Review of antibody Fv substitutions against a SiaC family protein

The target was a SiaC family regulatory phosphoprotein domain-containing protein from a Crocinitomicaceae bacterium, possibly a single domain of it. Its site was largely helical, with adjoining loops, and mixed hydrophobic, polar and charged side chains.

Target sequence: MNEFSEPKIEKNETNGVISITGISMMEDAMDFYKPLKDWADDYLKSNNNLVIDFELNYFNSSSAKQFIQLISKLEEDEYEGKVIWKYPNDHIIMYDRGKELEAILDVPFEFVGT

Starting Fv: VH: QVQLQESGPGLVKPSETLSLTCTVSGFSLSDYHGHWVRQAPGKGLEWLGVIEFDGKTYYNTPFTSRLTISVDTSKNQFSLKLSSVTAADTAVYYCARRLFFAWLHWGQGTLVTVSS VL: EIVLTQSPDFQSVTPKEKVTITCRASQSVYRLLHWYQQKPDQSPKLLIKHATTLESGIPSRFSGSGSGTDFTLTINSLEAEDAATYYCQQRFYDPNTFGQGTKLEIK

Predicted structure:
Amino acid sequence: MNEFSEPKIEKNETNGVISITGISMMEDAMDFYKPLKDWADDYLKSNNNLVIDFELNYFNSSSAKQFIQLISKLEEDEYEGKVIWKYPNDHIIMYDRGKELEAILDVPFEFVGT
Amino acid sequence: QVQLQESGPGLVKPSETLSLTCTVSGFSLSDYHGHWVRQAPGKGLEWLGVIEFDGKTYYNTPFTSRLTISVDTSKNQFSLKLSSVTAADTAVYYCARRLFFAWLHWGQGTLVTVSS
Amino acid sequence: EIVLTQSPDFQSVTPKEKVTITCRASQSVYRLLHWYQQKPDQSPKLLIKHATTLESGIPSRFSGSGSGTDFTLTINSLEAEDAATYYCQQRFYDPNTFGQGTKLEIK
Repeated sequence: MNEFSEPKIEKNETNGVISITGISMMEDAMDFYKPLKDWADDYLKSNNNLVIDFELNYFNSSSAKQFIQLISKLEEDEYEGKVIWKYPNDHIIMYDRGKELEAILDVPFEFVGT
Repeated sequence: QVQLQESGPGLVKPSETLSLTCTVSGFSLSDYHGHWVRQAPGKGLEWLGVIEFDGKTYYNTPFTSRLTISVDTSKNQFSLKLSSVTAADTAVYYCARRLFFAWLHWGQGTLVTVSS
Repeated sequence: EIVLTQSPDFQSVTPKEKVTITCRASQSVYRLLHWYQQKPDQSPKLLIKHATTLESGIPSRFSGSGSGTDFTLTINSLEAEDAATYYCQQRFYDPNTFGQGTKLEIK
């Protein structure tokens, strides 16, 4: 399997939605996600809600650490942030990985089988 | 249930390579991460490194030039090789399993002595 | 690079007493902080995962709290069998690191 993949990132400023789709397997995930984290910081200066929608087939440990940093931005009391975690119904391990993230974050998760 | 068992030589000569194998049951290595941790006599725990389910390895900084962790999913085993050993590498070596971020399930440990 | 500093290094304790052990990280490790118990001649045993979550089969007298840099393990009514060495571990940064350990002995 060719594991060079970067996910597709979509940012919807009008609706306050970040969409992260595909495979996140970069060796240096910090460089890839830094612009998104910076965008989220700027967005939250003027907005109090942000939905982060994940639909991933796979992701590595370095990506997961970036997700923790990104989602943690929504943990302030004044924010009404939410995570949507979409997982393939035929690959339940992705559900388990989402539950691990939920367990260490104080942001509501909604799990959606696909 | 999840079980991990270390195996390998209990005595290794200085400058040689320490080689250990962890045999696991109760989970698939293709879905989980394998860790190596050691404890020198009378000392605390020292994390050596991990092999993750995407095939990536991460090693503790003092070991990056000497440590190799590998996996054989057909045998449900993962292995440690530590080259150029000295007496300072004498320790009980544990293999362990973790979920993505979290906690470790440990093997029984195996003592490896580095002596001439 | 992340240093975990436990306090105290050693404590002599009386049964039924409340015991508090702290772990301070040199940088935020979020909630990726785990607590282990190790008795002599045994492998470490996971007590608390993700700072606060009690592992299945661990007595409810154990609890964990904290986030970021400051973490606490509490034993609310010490039992004689709790005499052991306790370690915290962080998993957010590579390399993973352990605290230096806290040894509890029964008076």

HC and LC mark residues of the binder's heavy and light chains, and all others belong to the target. Numbering is sequential along each chain and follows no antibody scheme. Every structure and binding outcome here was computed, not measured. The parent sequence means the best design at the time of each trial.

1. HC Trp103Ala removed a large CDR-H3 ring that had no consistent target contact. Predicted binding was essentially unaffected, and the parent sequence stayed. Alanine made no steady contact either, although neighbouring contacts shifted, so the ring appeared dispensable for binding.

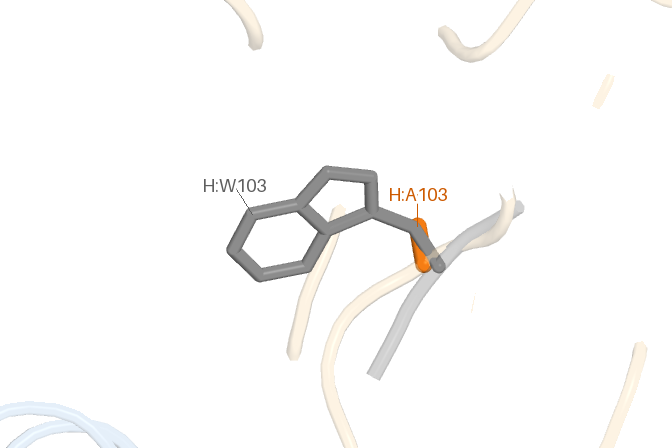
HC Trp103Ala, with the old side chain gray and the new one orange; target residues, blue in close-ups, are too distant to appear. The close-ups each come from a single predicted structure, whose polar contacts are dashed; the text follows the consensus of the predictions, so the two can differ.

2. LC Arg31Asn replaced a CDR-L1 arginine that lay against Ile104 and formed a salt bridge with Asp106. The result was a predicted loss of affinity, and the substitution was dropped. The variant could not be placed reliably on the target. Asparagine, shorter and neutral, probably could not reproduce those interactions.

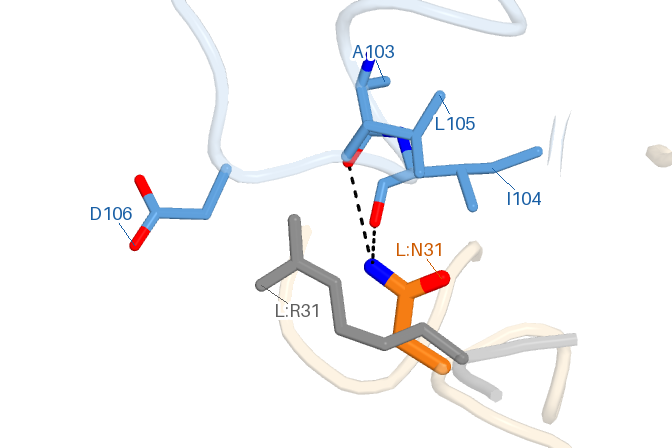
LC Arg31Asn beside target Ala103, Ile104, Leu105 and Asp106.

3. LC Tyr30Gly removed a CDR-L1 side chain resting on Ile68, Gln69 and Ser72. The variant was predicted to bind less avidly than the parent sequence and was set aside. Its binding geometry was uncertain. Glycine may have left this helical patch uncovered or made the loop too flexible.

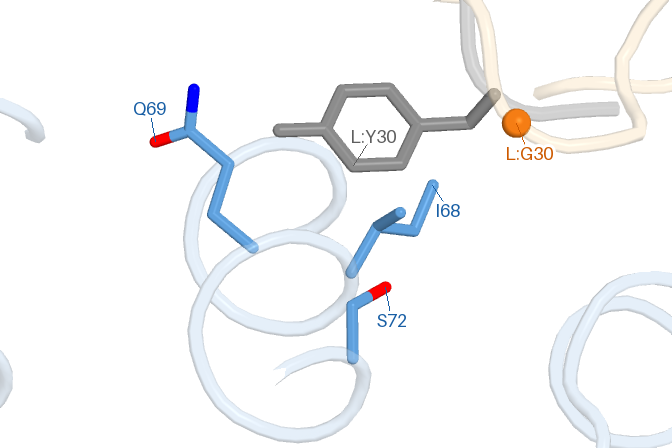
LC Tyr30Gly laid onto the parent's pose, with target Ile68, Gln69 and Ser72.

4. LC Arg31Pro again replaced the partner of Ile104 and Asp106. Taken alone, it was expected to bind less tightly than the parent sequence, which was retained. No dependable pose emerged. Proline lacks arginine's charge and reach and also constrains the backbone, any of which could have mattered.

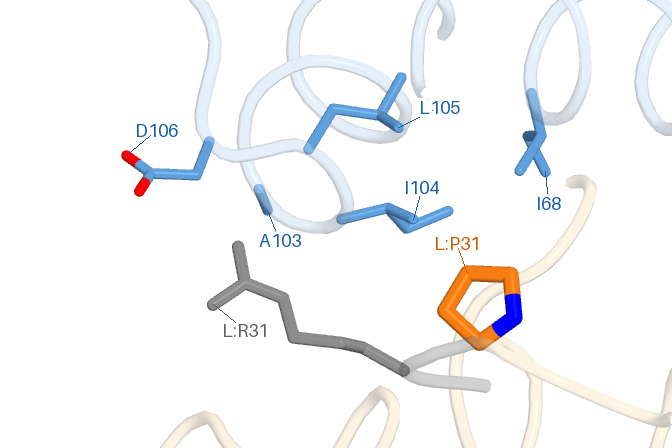
LC Arg31Pro with target Ile68, Ala103, Ile104, Leu105 and Asp106.

5. LC His50Ile changed a CDR-L2 residue that touched Ile104. Incorporating it left predicted affinity about the same, and it was not kept. Isoleucine met both Ala103 and Ile104, and the heavy chain gained contacts, but LC Tyr30 lost Gln69 and Ser72 and HC Phe101 lost Leu101. Gains and losses may have cancelled.

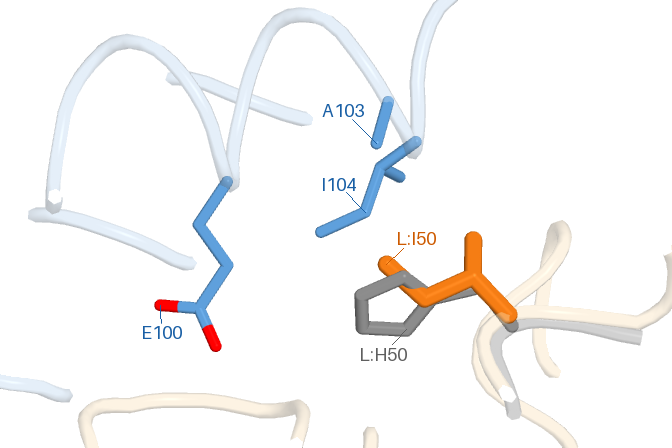
LC His50Ile beside target Glu100, Ala103 and Ile104.

6. LC Asp94Tyr replaced a CDR-L3 aspartate salt-bridged to Lys65. Predicted binding was enhanced, and the variant became the parent sequence. Tyrosine only grazed Ser61 and Lys65, and the salt bridge from LC Arg31 to Asp106 also disappeared. The contacts did not explain the gain.

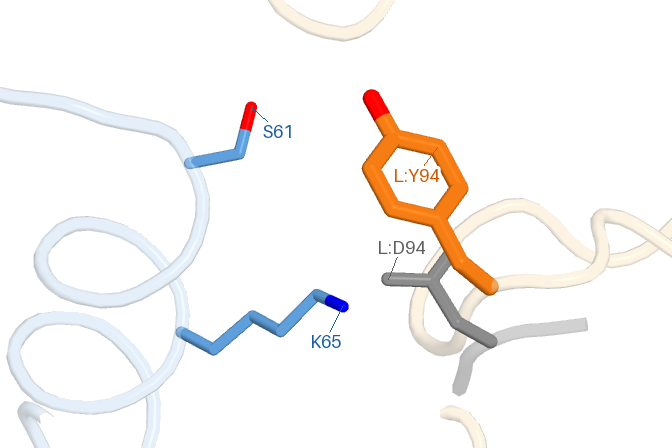
LC Asp94Tyr near target Ser61 and Lys65.

7. HC Asp31Val altered a CDR-H1 residue that now lay against Ile93. The prediction was parity in affinity, so aspartate stayed. Valine made only glancing contact with Ile93, suggesting that its hydrophobic surface was poorly placed to add anything.

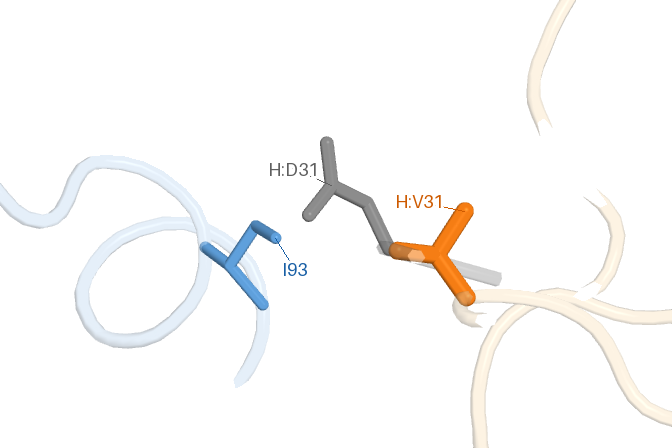
HC Asp31Val beside target Ile93.

8. LC Arg91Ser replaced a CDR-L3 arginine that had sat near Lys65 in the starting design but had no stable contact in the parent sequence. The variant was predicted to bind more avidly and was carried forward. Serine had no stable contact either. Elsewhere, HC His33 hydrogen-bonded to Ser61, and Arg97 gained a backbone hydrogen bond with HC Asp31 and packing from HC Leu99. Some contacts lapsed, including the backbone hydrogen bond between LC Phe92 and Lys65. Removing a bulky cation may have eased repulsion from Lys65 and let the Fv settle differently.

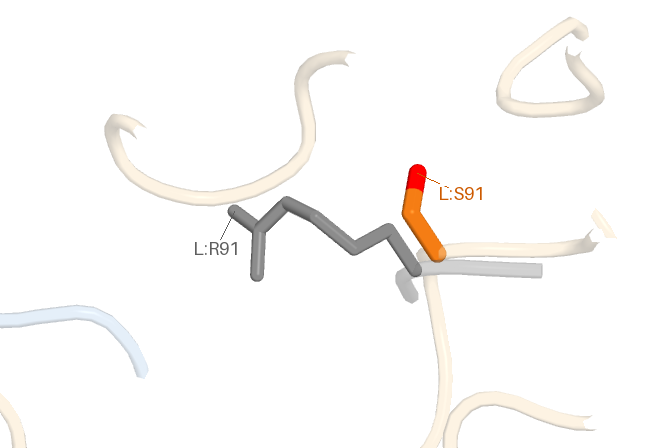
LC Arg91Ser, with no target residue close enough to draw.

9. LC His50Met revisited the histidine against Ile104. On its own, the substitution was expected to give about the same binding as the parent sequence and was not adopted. Methionine kept the Ile104 contact, while new contacts nearby included a hydrogen bond from LC Arg31 to the Ala103 backbone. Histidine, isoleucine and methionine all seemed able to supply the packing here.

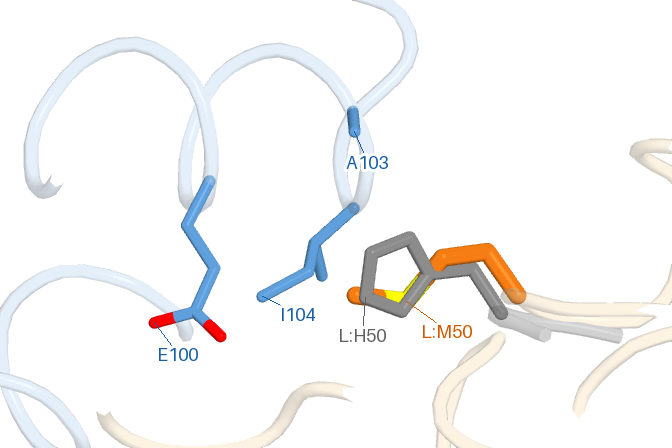
LC His50Met with target Glu100, Ala103 and Ile104.

10. HC Leu99Ile moved the branch point of a CDR-H3 side chain lying against Arg97 and Glu100. Incorporating it did not appreciably alter computed affinity, and leucine stayed. Isoleucine merely brushed both residues, while LC Arg31 gained a hydrogen bond to the Ala103 backbone. Either the lost packing mattered little or that bond offset it.

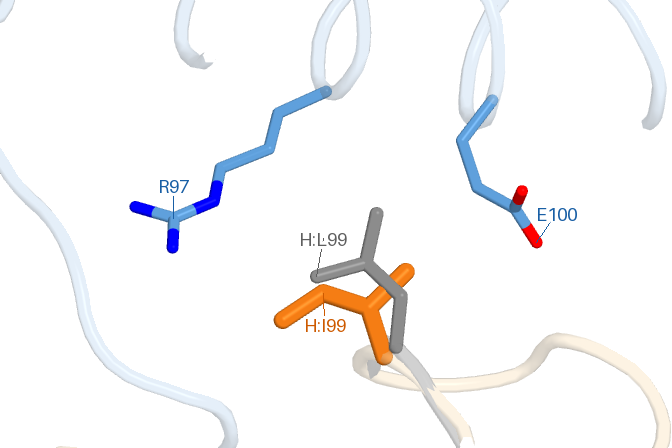
HC Leu99Ile beside target Arg97 and Glu100.

11. HC Phe100Arg replaced a CDR-H3 ring nestled among Phe59, Asn60, Ser61, Ala64 and Arg97. Predicted binding was greatly diminished, and the parent sequence stood. Arginine hydrogen-bonded to the Phe59 backbone but packed only against Phe59 and Arg97, bringing its charge close to the latter. HC Asp31 and HC Leu99 also lost hold of Arg97. Poorer filling of the site and charge repulsion probably outweighed the new bond.

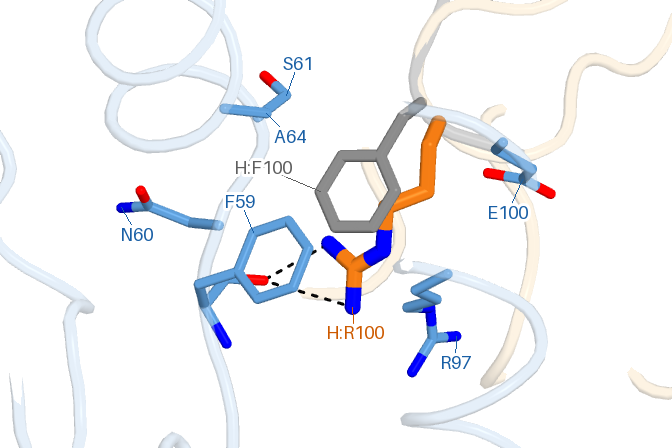
HC Phe100Arg among target Phe59, Asn60, Ser61, Ala64, Arg97 and Glu100.

12. LC Arg31Tyr replaced an arginine that now lay against Ile104, hydrogen-bonded to its backbone and again paired with Asp106. A predicted loss of affinity followed, and arginine stayed. Tyrosine preserved only the Ile104 packing. Together with asparagine and proline, this suggested that the position needed a long, positively charged hydrogen-bond donor, and that bulk alone was insufficient.

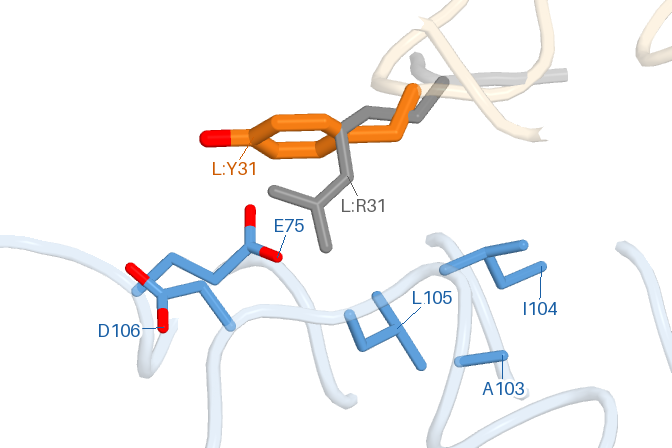
LC Arg31Tyr with target Glu75, Ala103, Ile104, Leu105 and Asp106.

13. LC Tyr30Leu exchanged the ring covering Ile68 and Ser72 for an aliphatic side chain. The variant was predicted to bind about as well as the parent sequence and was not taken forward. Leucine scarcely reached Ile68. Given the glycine result, a substantial side chain or a less flexible loop may have mattered more than tyrosine's particular contacts.

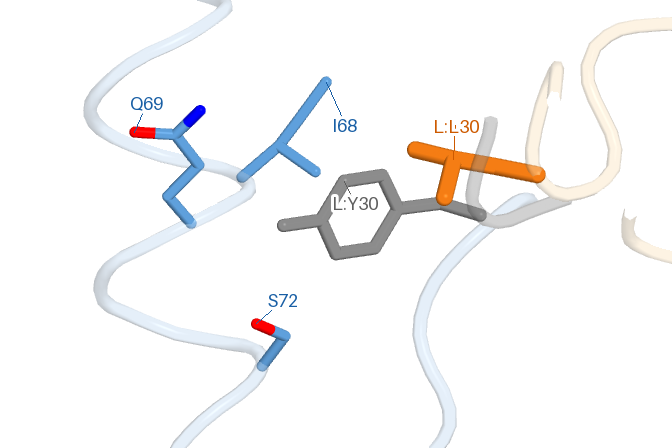
LC Tyr30Leu beside target Ile68, Gln69 and Ser72.

14. HC Glu52Asp shortened a CDR-H2 side chain that hydrogen-bonded to Ser61. This change alone was expected to make binding far weaker, and it was rejected. Aspartate kept the charge but lost the bond, only skimming Ser61. Glutamate's extra methylene probably brought the carboxylate within hydrogen-bonding distance.

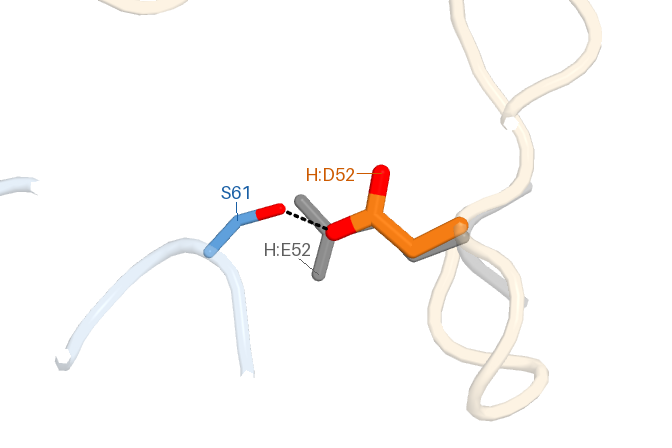
HC Glu52Asp near target Ser61.

15. HC Arg98Ser replaced a CDR-H3 arginine with no persistent target contact. Incorporating it boosted predicted affinity, and it joined the parent sequence. Serine likewise had no persistent contact, but LC His50 gained a hydrogen bond to Glu100 and packing against Ala103. The benefit was probably indirect, perhaps from giving the surrounding loops room to adjust.

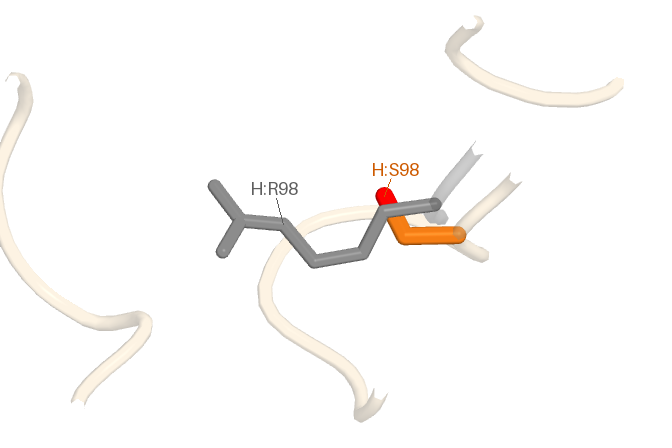
HC Arg98Ser, with no target residue within drawing distance.

16. LC Leu32Val trimmed a CDR-L1 side chain resting on Ile104. Predicted binding was greatly enhanced, and the substitution was kept. Valine still met Ile104, HC Phe100 and HC Phe101 gained backbone hydrogen bonds with Glu100, and HC Phe53 reached Tyr58, although some packing elsewhere was lost. The smaller residue may have allowed CDR-H3 to seat better against Glu100.

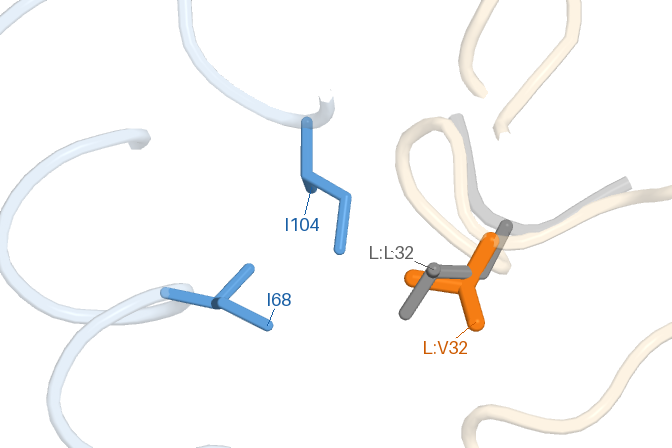
LC Leu32Val beside target Ile68 and Ile104.

The best design combined HC Arg98Ser with LC Leu32Val, LC Arg91Ser and LC Asp94Tyr. It was predicted to bind far better than the starting Fv, with a confidently modelled interface.

Final Fv: VH: QVQLQESGPGLVKPSETLSLTCTVSGFSLSDYHGHWVRQAPGKGLEWLGVIEFDGKTYYNTPFTSRLTISVDTSKNQFSLKLSSVTAADTAVYYCARSLFFAWLHWGQGTLVTVSS VL: EIVLTQSPDFQSVTPKEKVTITCRASQSVYRVLHWYQQKPDQSPKLLIKHATTLESGIPSRFSGSGSGTDFTLTINSLEAEDAATYYCQQSFYYPNTFGQGTKLEIK

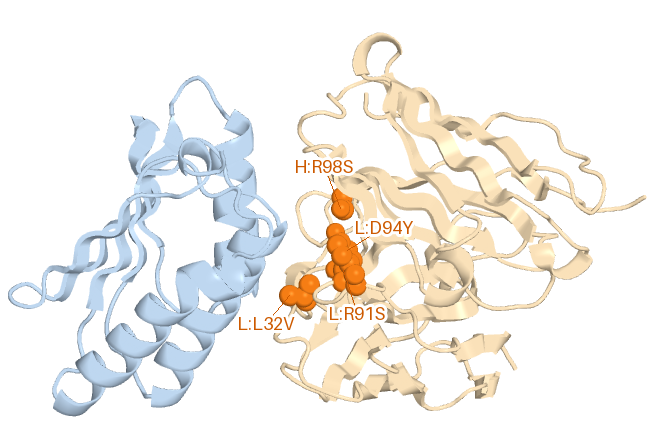
The final complex, with the target pale blue, the binder pale orange and side chains that differ from the start as orange spheres.

For this target, the predictions favored an aromatic centre in CDR-H3. HC Phe100 lay among Phe59, Ala64 and Arg97, while HC Phe101, which was never varied, covered Ala64, Lys65, Ile68 and Ile104. The same loop made backbone hydrogen bonds with Glu100. Around it, the models preferred polar side chains with enough reach: HC Glu52 for Ser61, and LC Arg31 for Ile104 and Asp106. They also favored compact valine at LC 32, serine over arginine at LC 91 and HC 98, and, for unclear reasons, tyrosine over aspartate at LC 94. LC 30 accepted tyrosine or leucine. LC 50 tolerated hydrophobic replacements, though these were tried before its histidine bonded to Glu100. The predictions argued against a positive charge at HC 100 beside Arg97, a shorter acid at HC 52, glycine at LC 30 and neutral replacements for LC Arg31.